The target is HCS1, the chloroplastic biotin--protein ligase 1 of Arabidopsis thaliana, an enzyme that attaches biotin to other proteins.

Target sequence: AMESDASCSLVLCGKSSVETEVAKGLKNKNSLKLPDNTKVSLILESEAKNLVKDDDNSFNLSLFMNSIITHRFGRFLIWSPRLSSTHDVVSHNFSELPVGSVCVTDIQFKGRGRTKNVWESPKGCLMYSFTLEMEDGRVVPLIQYVVSLAVTEAVKDVCDKKGLPYIDVKIKWPNDLYVNGLKVGGILCTSTYRSKKFNVSVGVGLNVDNGQPTTCLNAVLKGMAPESNLLKREEILGAFFHKFEKFFDLFMDQGFKSLEELYYRTWLHSEQRVIVEDKVEDQVVQNVVTIQGLTSSGYLLAVGDDNQMYELHPDGNSFDFFKGLVRRKI

The starting design is an 86-residue minibinder: MTIKIRFKIESMKMEFEITIEVSDPEELAEIFRWLLELAEFWGANEVEIEVEVEENGKTYKFTIKVSDPEEALRILEEIIKRIKEL

Predicted starting complex, target first:
């Protein structure tokens, strides 16, 4: 049997007295659950001083909360130094948590390997998950793009405010973030539907200060400005929620079109020419198309040399060649 | 009766789980049609349905993978019929 007696401590932190009272209620009821019968201990931030080692590399709860100026998102925080999944925390406890709650961890690990070793993400990654609600299921997949935009704009905003060079974070369809051709982050969205609402849980991983296995934002920054101050995960997360809340409100009010111009400035696929395969009478015909943007369903919009419009459904694993079949012509 | 339906959109790397409580077979058909239209709009390429039915104090669980809405509805109706015969 797996070690079903494993335990996990979750530290609860609220921005104001309203969220703090929620945290107290959750603790008193011991209301939060994790999969696989992991036992959960809920700890209020006010109680955590003796439980947190004096380690400057841990996520700074006060620094983050002082940065929060949002009305909904990021006002209730759940933190643990190590978790298997921040996404599981918010998704499995969606109904118990305020909408917009965020779970952060310093190290996200996988289960044991064959030799009893635990694989851990390098420390310094910003690993977080948060929740939201939507009513229109057709546009729920587009939330990935709103989140991606908010991440890129948050990095830009923090760099600008600190007088640092801009780090050119680009978005690779559908849910990856890149710098200088190397992946620095990714987004995971899942949703449940209940009581006529889509309950959306969004997970984000961003390589801020980790040295492995790829690049990170601070490594790029050091290459550009070696003596500059470095980025902190707390600053980026605070800026993220500020940008996301504004973009989410625009998205919900006016649709993704309200964000498109800003989005395409950071998108890797603008004017990208790709080869698509088509079947004509049992023959494979290759056509060159130019990517124009996103369709209303969130897929790739392209135009061929014949001026016909196409919706491309690629596998999402390659930039250079898509083998996605044309789903429909517009 | 509780129905959980999972849709995967592999190209967008996204997954949906929809939980519905239904007491009337006619409601089931309407809700299921709506869900399949939504899945088609999303470009979902696999549907997994988990059905949980409580009858006569017993709970029954079934998992069904389908790609055809008429087949899915027929299978669900047959499952409900079989459970009532127990």
């Amino acid at each position: 049997a797996m070690e079903s007696d494993a335990s996990c401590s979750l530290v609860l932190c609220g921005k104001s007295s309203v969220e703090t009272e929620v945290a107290k209620g959750l603790k008193n009821k011991n209301s939060l659950k994790l999969p696989d019968n992991t036992k959960v201990s809920l700890i209020l931030e006010s109680e955590a001083k003796n439980l947190v080692k004096d380690d400057d590399n841990s996520f700074n709860l006060s620094l983050f909360m002082n940065s929060i100026i949002t009305h909904r998102f990021g006002r209730f925080l759940i933190w643990s130094p190590r978790l298997s999944s921040t996404h599981d925390v918010v998704s499995h406890n969606f109904s118990e948590l305020p909408v917009g709650s965020v779970c952060v961890t310093d190290i996200q690990f996988k289960g044991r390997g064959r030799t009893k070793n635990v694989w851990e993400s390098p420390k310094g990654c910003l690993m977080y998950s948060f929740t939201l609600e939507m009513e229109d299921g057709r546009v729920v997949p587009l939330i990935q793009y709103v989140v991606s935009l908010a991440v890129t704009e948050a990095v830009k905003d923090v760099c600008d405010k600190k007088g640092l060079p801009y780090i050119d974070v680009k978005i690779k369809w559908p849910n990856d973030l890149y710098v200088n051709g190397l992946k620095v982050g990714g987004i995971l969205c899942t949703s449940t539907y209940r009581s006529k609402k889509f309950n959306v849980s969004v997970g984000v991983g961003l390589n801020v200060d980790n040295g492995q296995p790829t690049t990170c934002l601070n490594a790029v920054l050091k290459g550009m400005a070696p003596e500059s101050n470095l980025l902190k995960r707390e600053e980026i997360l605070g800026a993220f929620f500020h940008k996301f809340e504004k973009f989410f409100d625009l998205f919900m009010d006016q649709g993704f079109k309200s964000l498109e111009e800003l989005y395409y400035r950071t998108w890797l696929h603008s004017e990208q020419r790709v080869i698509v395969e088509d079947k004509v009478e049992d023959q494979v015909v290759q056509n060159v198309v130019t990517i124009q943007g996103l369709t209303s369903s969130g897929y790739l919009l392209a135009v061929g040399d014949d001026n016909q419009m196409y919706e491309l459904h690629p596998d999402g694993n390659s930039f250079d060649f898509f083998k996605g079949l044309v789903r429909r012509k517009i | 009766m509780t129905i959980k339906i999972r849709f995967k959109i592999e190209s967008m790397k996204m997954e949906f789980e929809i939980t519905i409580e239904v007491s009337d077979p006619e409601e089931l058909a309407e809700i299921f049609r709506w869900l399949l239209e939504l899945a088609e709009f999303w470009g979902a390429n696999e549907v997994e349905i988990e059905v949980e039915v409580e009858e006569n104090g017993k709970t029954y669980k079934f998992t069904i993978k389908v790609s055809d809405p008429e087949e899915a509805l027929r299978i669900l109706e047959e499952i409900i019929k079989r459970i009532k015969e127990l």

The site on the target includes a strand running from C189 to R194, with F198 nearby, and helical residues from G137 to Y145. Target residues W173 to N175 and S296 to Y299 also line it. The starting binder pairs its second strand with the target strand through backbone hydrogen bonds, and makes further contacts with the preceding loop and its first helix.

All structures and effects described here are computed from models of the binding interface, not measured. Each variant is made from the best design so far, called the incumbent, and compared with it.

## Variant 1: positions 12, 40 and 42

Q: What does M12->E + E40->Y + W42->Y do to the starting binder?

A: Predicted affinity is far lower, and the starting design remains the incumbent. Binder loop residue M12 lies against target P141, W173, G298 and Y299, while binder W42 meets target G137, P141 and F198. Binder E40 has no stable contact. The variant cannot be placed reliably, so its new contacts are unknown. A charge in methionine's largely nonpolar surroundings may be costly, but the substitutions cannot be judged separately.

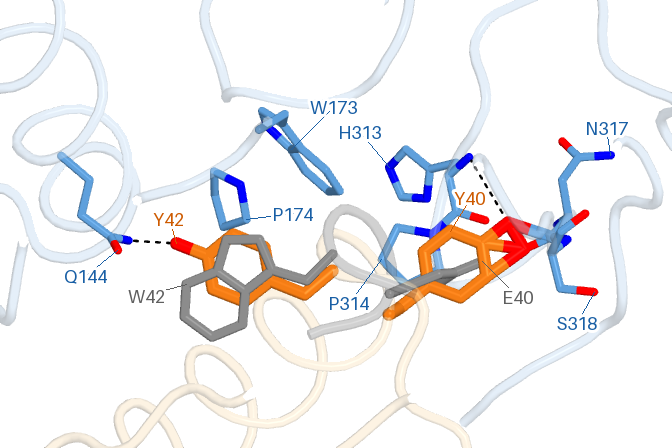
W42->Y + E40->Y with target Q144, W173, P174, H313 and P314, the old binder overlaid on the new pose (old side chains gray, new ones orange, target residues blue). Here and below, any dashes link polar atoms that lie close in one sampled model; the discussion ignores those that don't recur across predictions.

## Variant 2: positions 13, 38 and 43

Q: How does the binder fare with K13->N + L38->V + G43->W?

A: The predicted effect is strongly negative, so none of these is kept. In the incumbent, loop residue K13 touches target N175, helix residue L38 rests on target G137, R138 and F198, and loop residue G43 just grazes target Y299. No dependable pose emerges for the variant. Valine's shorter reach or tryptophan's bulk could be responsible, though no single cause is isolated.

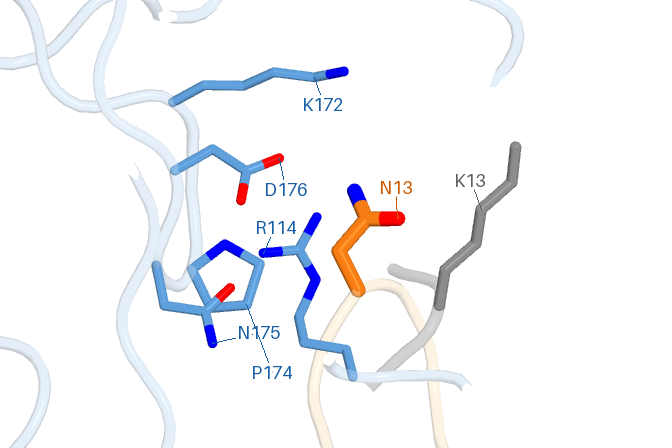
K13->N with target K172, P174, N175 and D176, the old binder overlaid on the new pose.

## Variant 3: positions 11, 42 and 45

Q: What follows from S11->A + W42->F + N45->D?

A: Predicted affinity is higher, and this variant becomes the incumbent. On the binder's first strand, A11 gives up serine's hydrogen bond to target Y299 and only brushes Y299 and P141. On the helix, F42 lacks the hydrogen bonds that W42 makes to target G137 and Y299. It still lies against G137 and P141, and trades F198 for R138 and S297. Binder loop position 45 has no lasting contact in either form.

Elsewhere, binder M12 gains target S297, binder M14 gains target T190 and S191, and binder L38 loses target F198. The smaller ring may let the interface settle more snugly, but the credit belongs to the set.

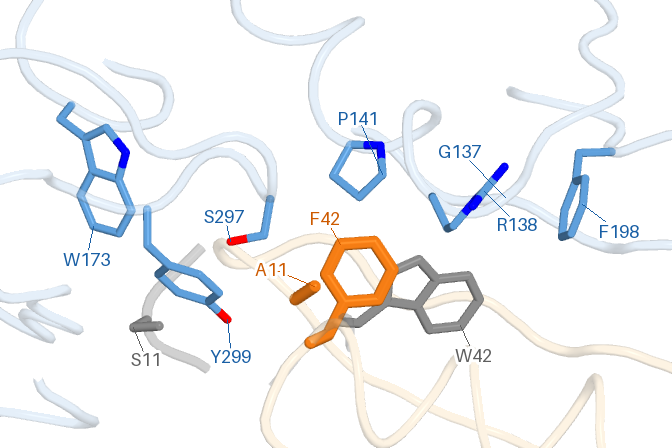
S11->A + W42->F with target G137, R138, P141, F198, S297 and Y299.

## Variant 4: position 38

Q: What happens with L38->A in the binder's first helix?

A: Predicted affinity is much lower, and L38 stays. Leucine covers target G137 and R138, whereas the alanine variant has no trustworthy pose. Glycine has no side chain, so the binder probably has to supply the bulk that closes the gap here, and a methyl group would fall short.

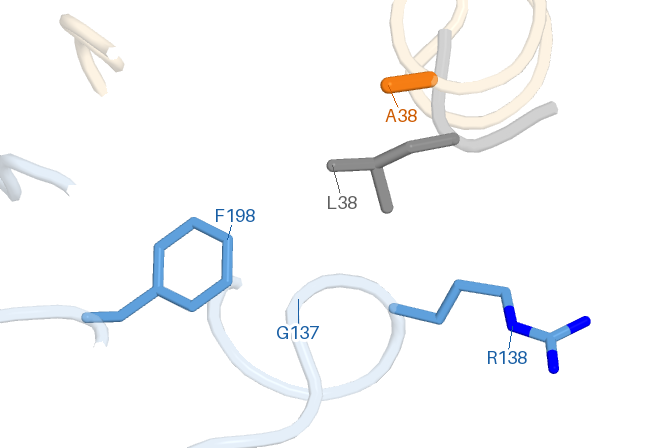
L38->A with target G137, R138 and F198.

## Variant 5: position 18

Q: How does I18->L on the binder's second strand compare?

A: It has a large negative predicted effect, so the incumbent stands. Binder I18 sits against the rings of target Y193 and F198. Leucine has the same size but branches farther from the backbone and favors strands less. Either difference might matter, although the variant's placement is too uncertain for contacts to explain the loss.

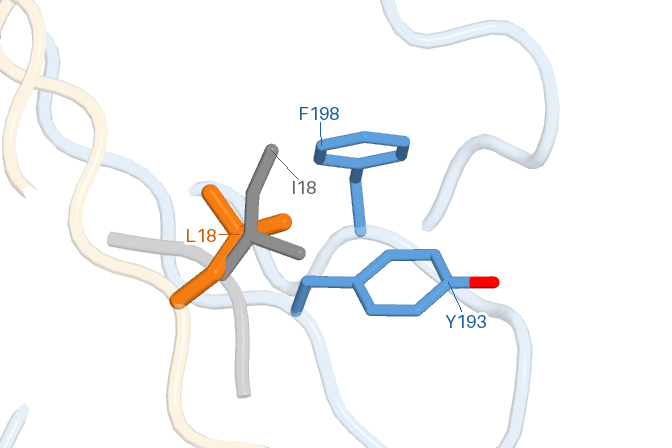
I18->L with target Y193 and F198.

## Variant 6: position 14

Q: What is the effect of M14->L on the same strand?

A: The predicted effect is sharply negative, and M14 is retained. This methionine spans two parts of the target, touching helical V140 and P141 as well as strand residues C189, T190 and S191. With leucine, the binding pose is uncertain. A flexible, unbranched chain plausibly fits between helix and strand in a way that a shorter, forked one cannot.

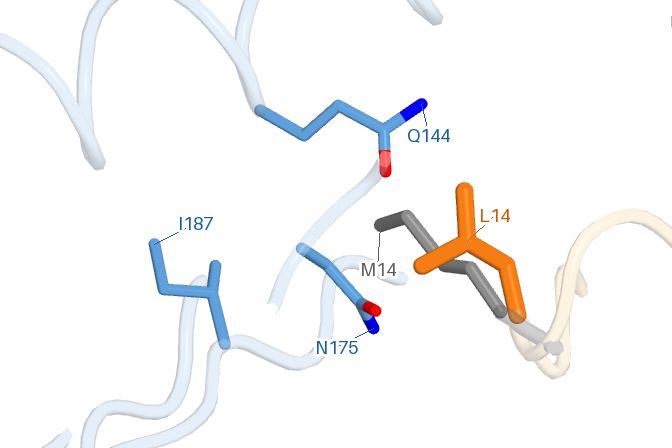
M14->L with target Q144, N175 and I187, the old binder overlaid on the new pose.

## Variant 7: position 34

Q: What does W34->M do in the binder's first helix?

A: It gives far lower predicted affinity and is set aside. Binder W34 meets target Y193 and F198, the same aromatic patch that binder I18 touches. The variant yields no reliable arrangement of the complex. Methionine is also hydrophobic, which suggests that the size or flat face of tryptophan matters here.

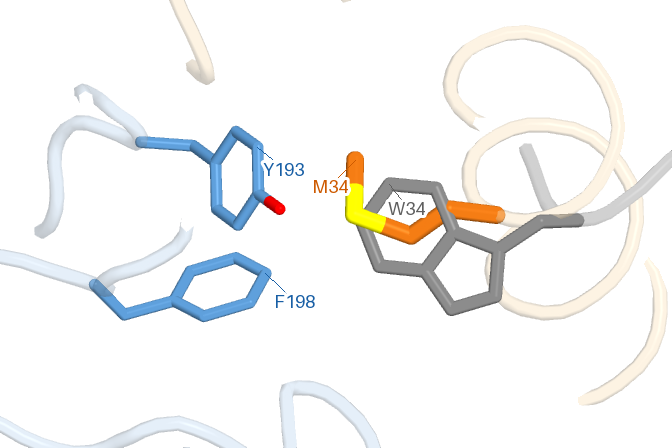
W34->M with target Y193 and F198.

## Variant 8: position 16

Q: How does the design respond to F16->I on its second strand?

A: The predicted effect is positive, and I16 is carried forward. Binder F16 contacts target G137, V140, P141 and F198, and isoleucine exchanges G137 for S191 while keeping the rest. Binder A11 now rests against target P141 and binder M14 reaches target I143 and Q144, although binder M12 loses target S297. Isoleucine suits a strand, and its smaller volume may let its neighbors seat more closely.

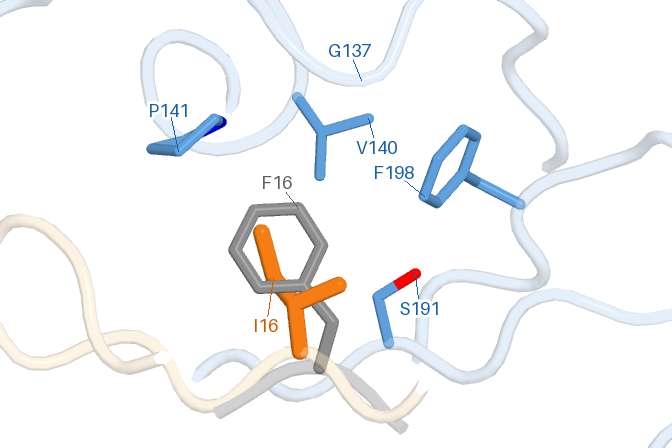
F16->I with target G137, V140, P141, S191 and F198.

## Variant 9: position 19

Q: What comes of T19->E, farther along that strand?

A: Higher predicted affinity makes this the new incumbent. Binder T19 forms a backbone hydrogen bond with the backbone of target Y193. Glutamate preserves it, lies alongside target R194 and forms a salt bridge with that arginine. The gain likely comes from pairing opposite charges while leaving the strand pairing intact.

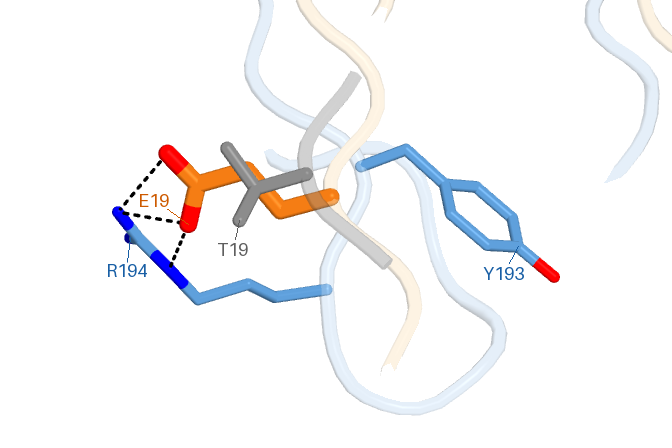
T19->E with target Y193 and R194.

## Variant 10: position 12

Q: What happens with M12->W in the binder's loop?

A: Predicted affinity is far lower, leaving the incumbent in place. Binder M12 nestles among target P141, W173, G298 and Y299, and its backbone hydrogen bonds to target Q144. The tryptophan variant cannot be positioned with confidence. Its rigid double ring may be a poor match for a space that methionine can bend to fill.

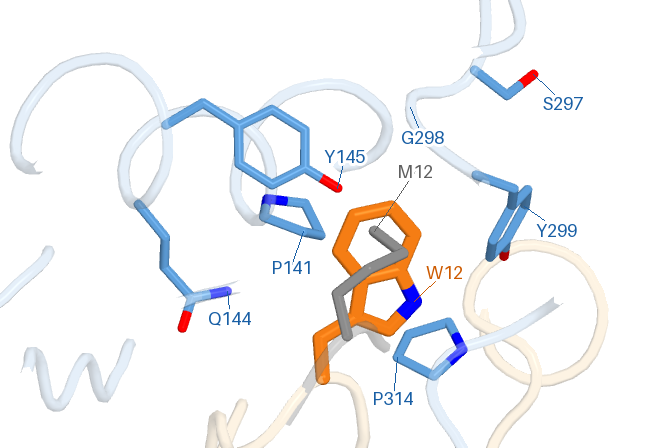
M12->W with target P141, Q144, Y145, G298 and Y299.

## Variant 11: position 41

Q: How does F41->Y in the binder's first helix compare?

A: Predicted affinity is about unchanged, so F41 stays. Both rings lie against target R138 and S297, and tyrosine adds a hydrogen bond to the backbone of target S296. Binder K13 also gains a hydrogen bond to the backbone of target N317 and contact with S318, while the backbone of binder G43 bonds to target R327. These additions bring no clear benefit, and the contacts alone do not say why.

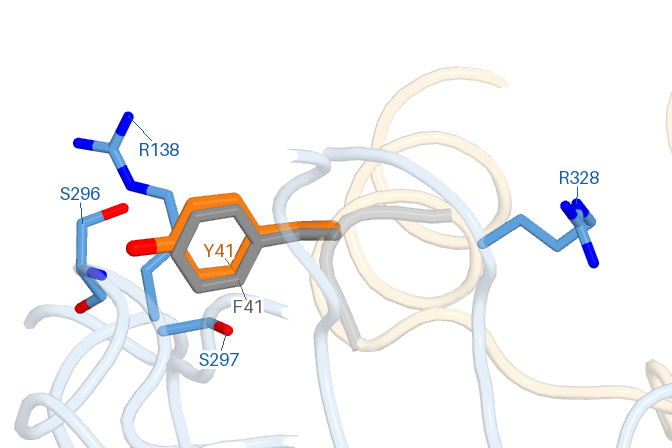
F41->Y with target R138, S296, S297 and R328.

## Variant 12: position 12

Q: What does the loop substitution M12->R do?

A: The predicted effect is strongly negative, and methionine is kept. No credible pose shows what replaces its contacts with target P141, W173, G298 and Y299. Arginine is flexible too, but longer and charged. Taken with the tryptophan variant, and more tentatively the combination containing glutamate, this suggests a space suited to an uncharged side chain of moderate size.

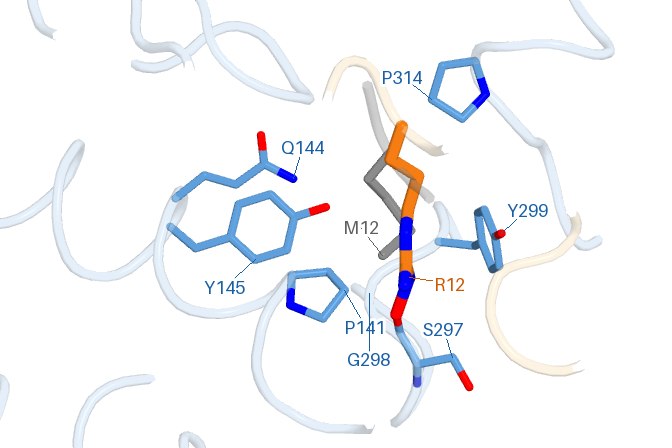
M12->R with target P141, Q144, Y145, G298 and Y299.

## Variant 13: position 41

Q: What is the result of F41->Q in the helix?

A: The predicted effect is roughly neutral, and the incumbent stands. Glutamine keeps phenylalanine's contact with target R138 and hydrogen bonds to its backbone, but loses S297. Target R327 gains hydrogen bonds from the backbones of binder Q41 and E40, plus a salt bridge with E40. Meanwhile binder M14, E19 and F42 lose packing against target S191, R194 and G137, respectively. The gains and losses may cancel.

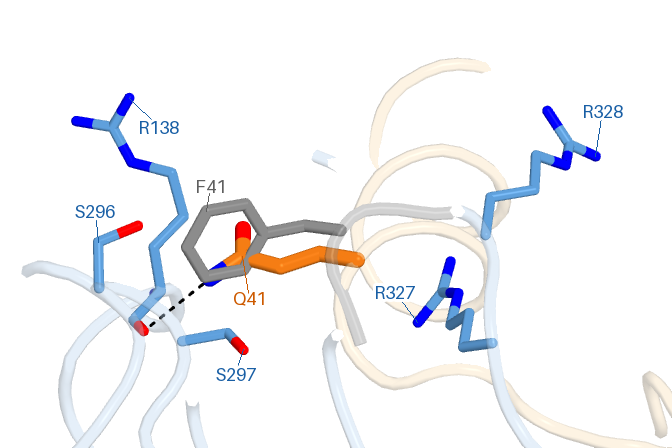
F41->Q with target R138, S296, S297, R327 and R328.

## Variant 14: position 41

Q: How does the binder fare with F41->W?

A: Predicted affinity is slightly higher, and W41 is adopted. Tryptophan retains phenylalanine's contacts with target R138 and S297, extends to S296 and hydrogen bonds to the backbone of R138. Tyrosine and glutamine also add hydrogen bonds without a clear gain, so the small advantage may come from combining one with a broader ring.

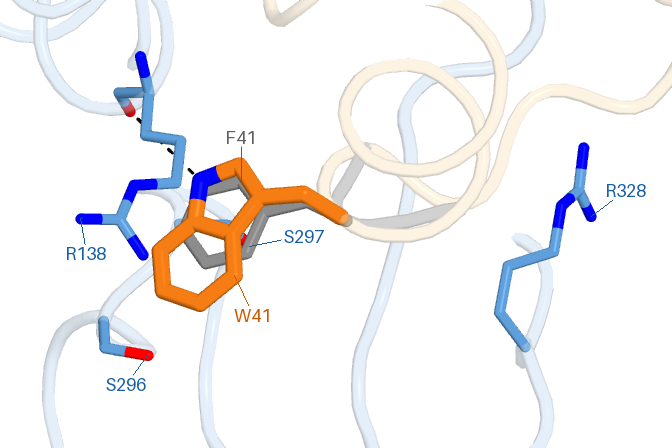
F41->W with target R138, S296, S297 and R328.

## The final design and what the target favors

The best design overall is variant 14, which carries S11->A + F16->I + T19->E + F41->W + W42->F + N45->D. Its predicted affinity is far higher than that of the start, and its interface is modelled with confidence.

Final sequence: MTIKIRFKIEAMKMEIEIEIEVSDPEELAEIFRWLLELAEWFGADEVEIEVEVEENGKTYKFTIKVSDPEEALRILEEIIKRIKEL

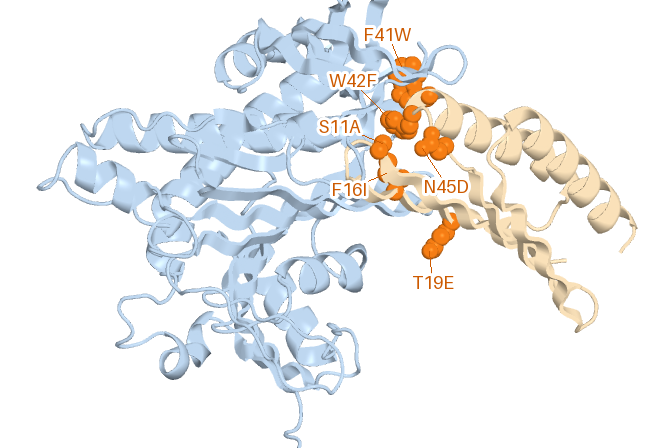
The whole final complex, with the target pale blue, the binder pale orange and the side chains that differ from the start as orange spheres.

The predictions favor a binder strand whose backbone, at positions 15, 17 and 19, pairs with target S191 and Y193. Along that strand they favor flexible methionine at 14, isoleucine at 16 and 18, and glutamate at 19 opposite target R194. In the preceding loop, methionine at 12 suits the space by target P141 and Y299.

On the binder's helix, they favor tryptophan at 34 against target Y193 and F198, and leucine at 38 over target G137 and R138. Phenylalanine at binder position 42 is supported only together with A11 and D45. Position 41 is more tolerant, accepting aromatic rings or glutamine, with a slight edge for tryptophan.

The predictions argue against charge or a bulky ring at binder position 12, and against smaller side chains at 34 and 38. They also warn against treating similar hydrophobic residues as interchangeable, since leucine at either 14 or 18 gives far lower predicted affinity.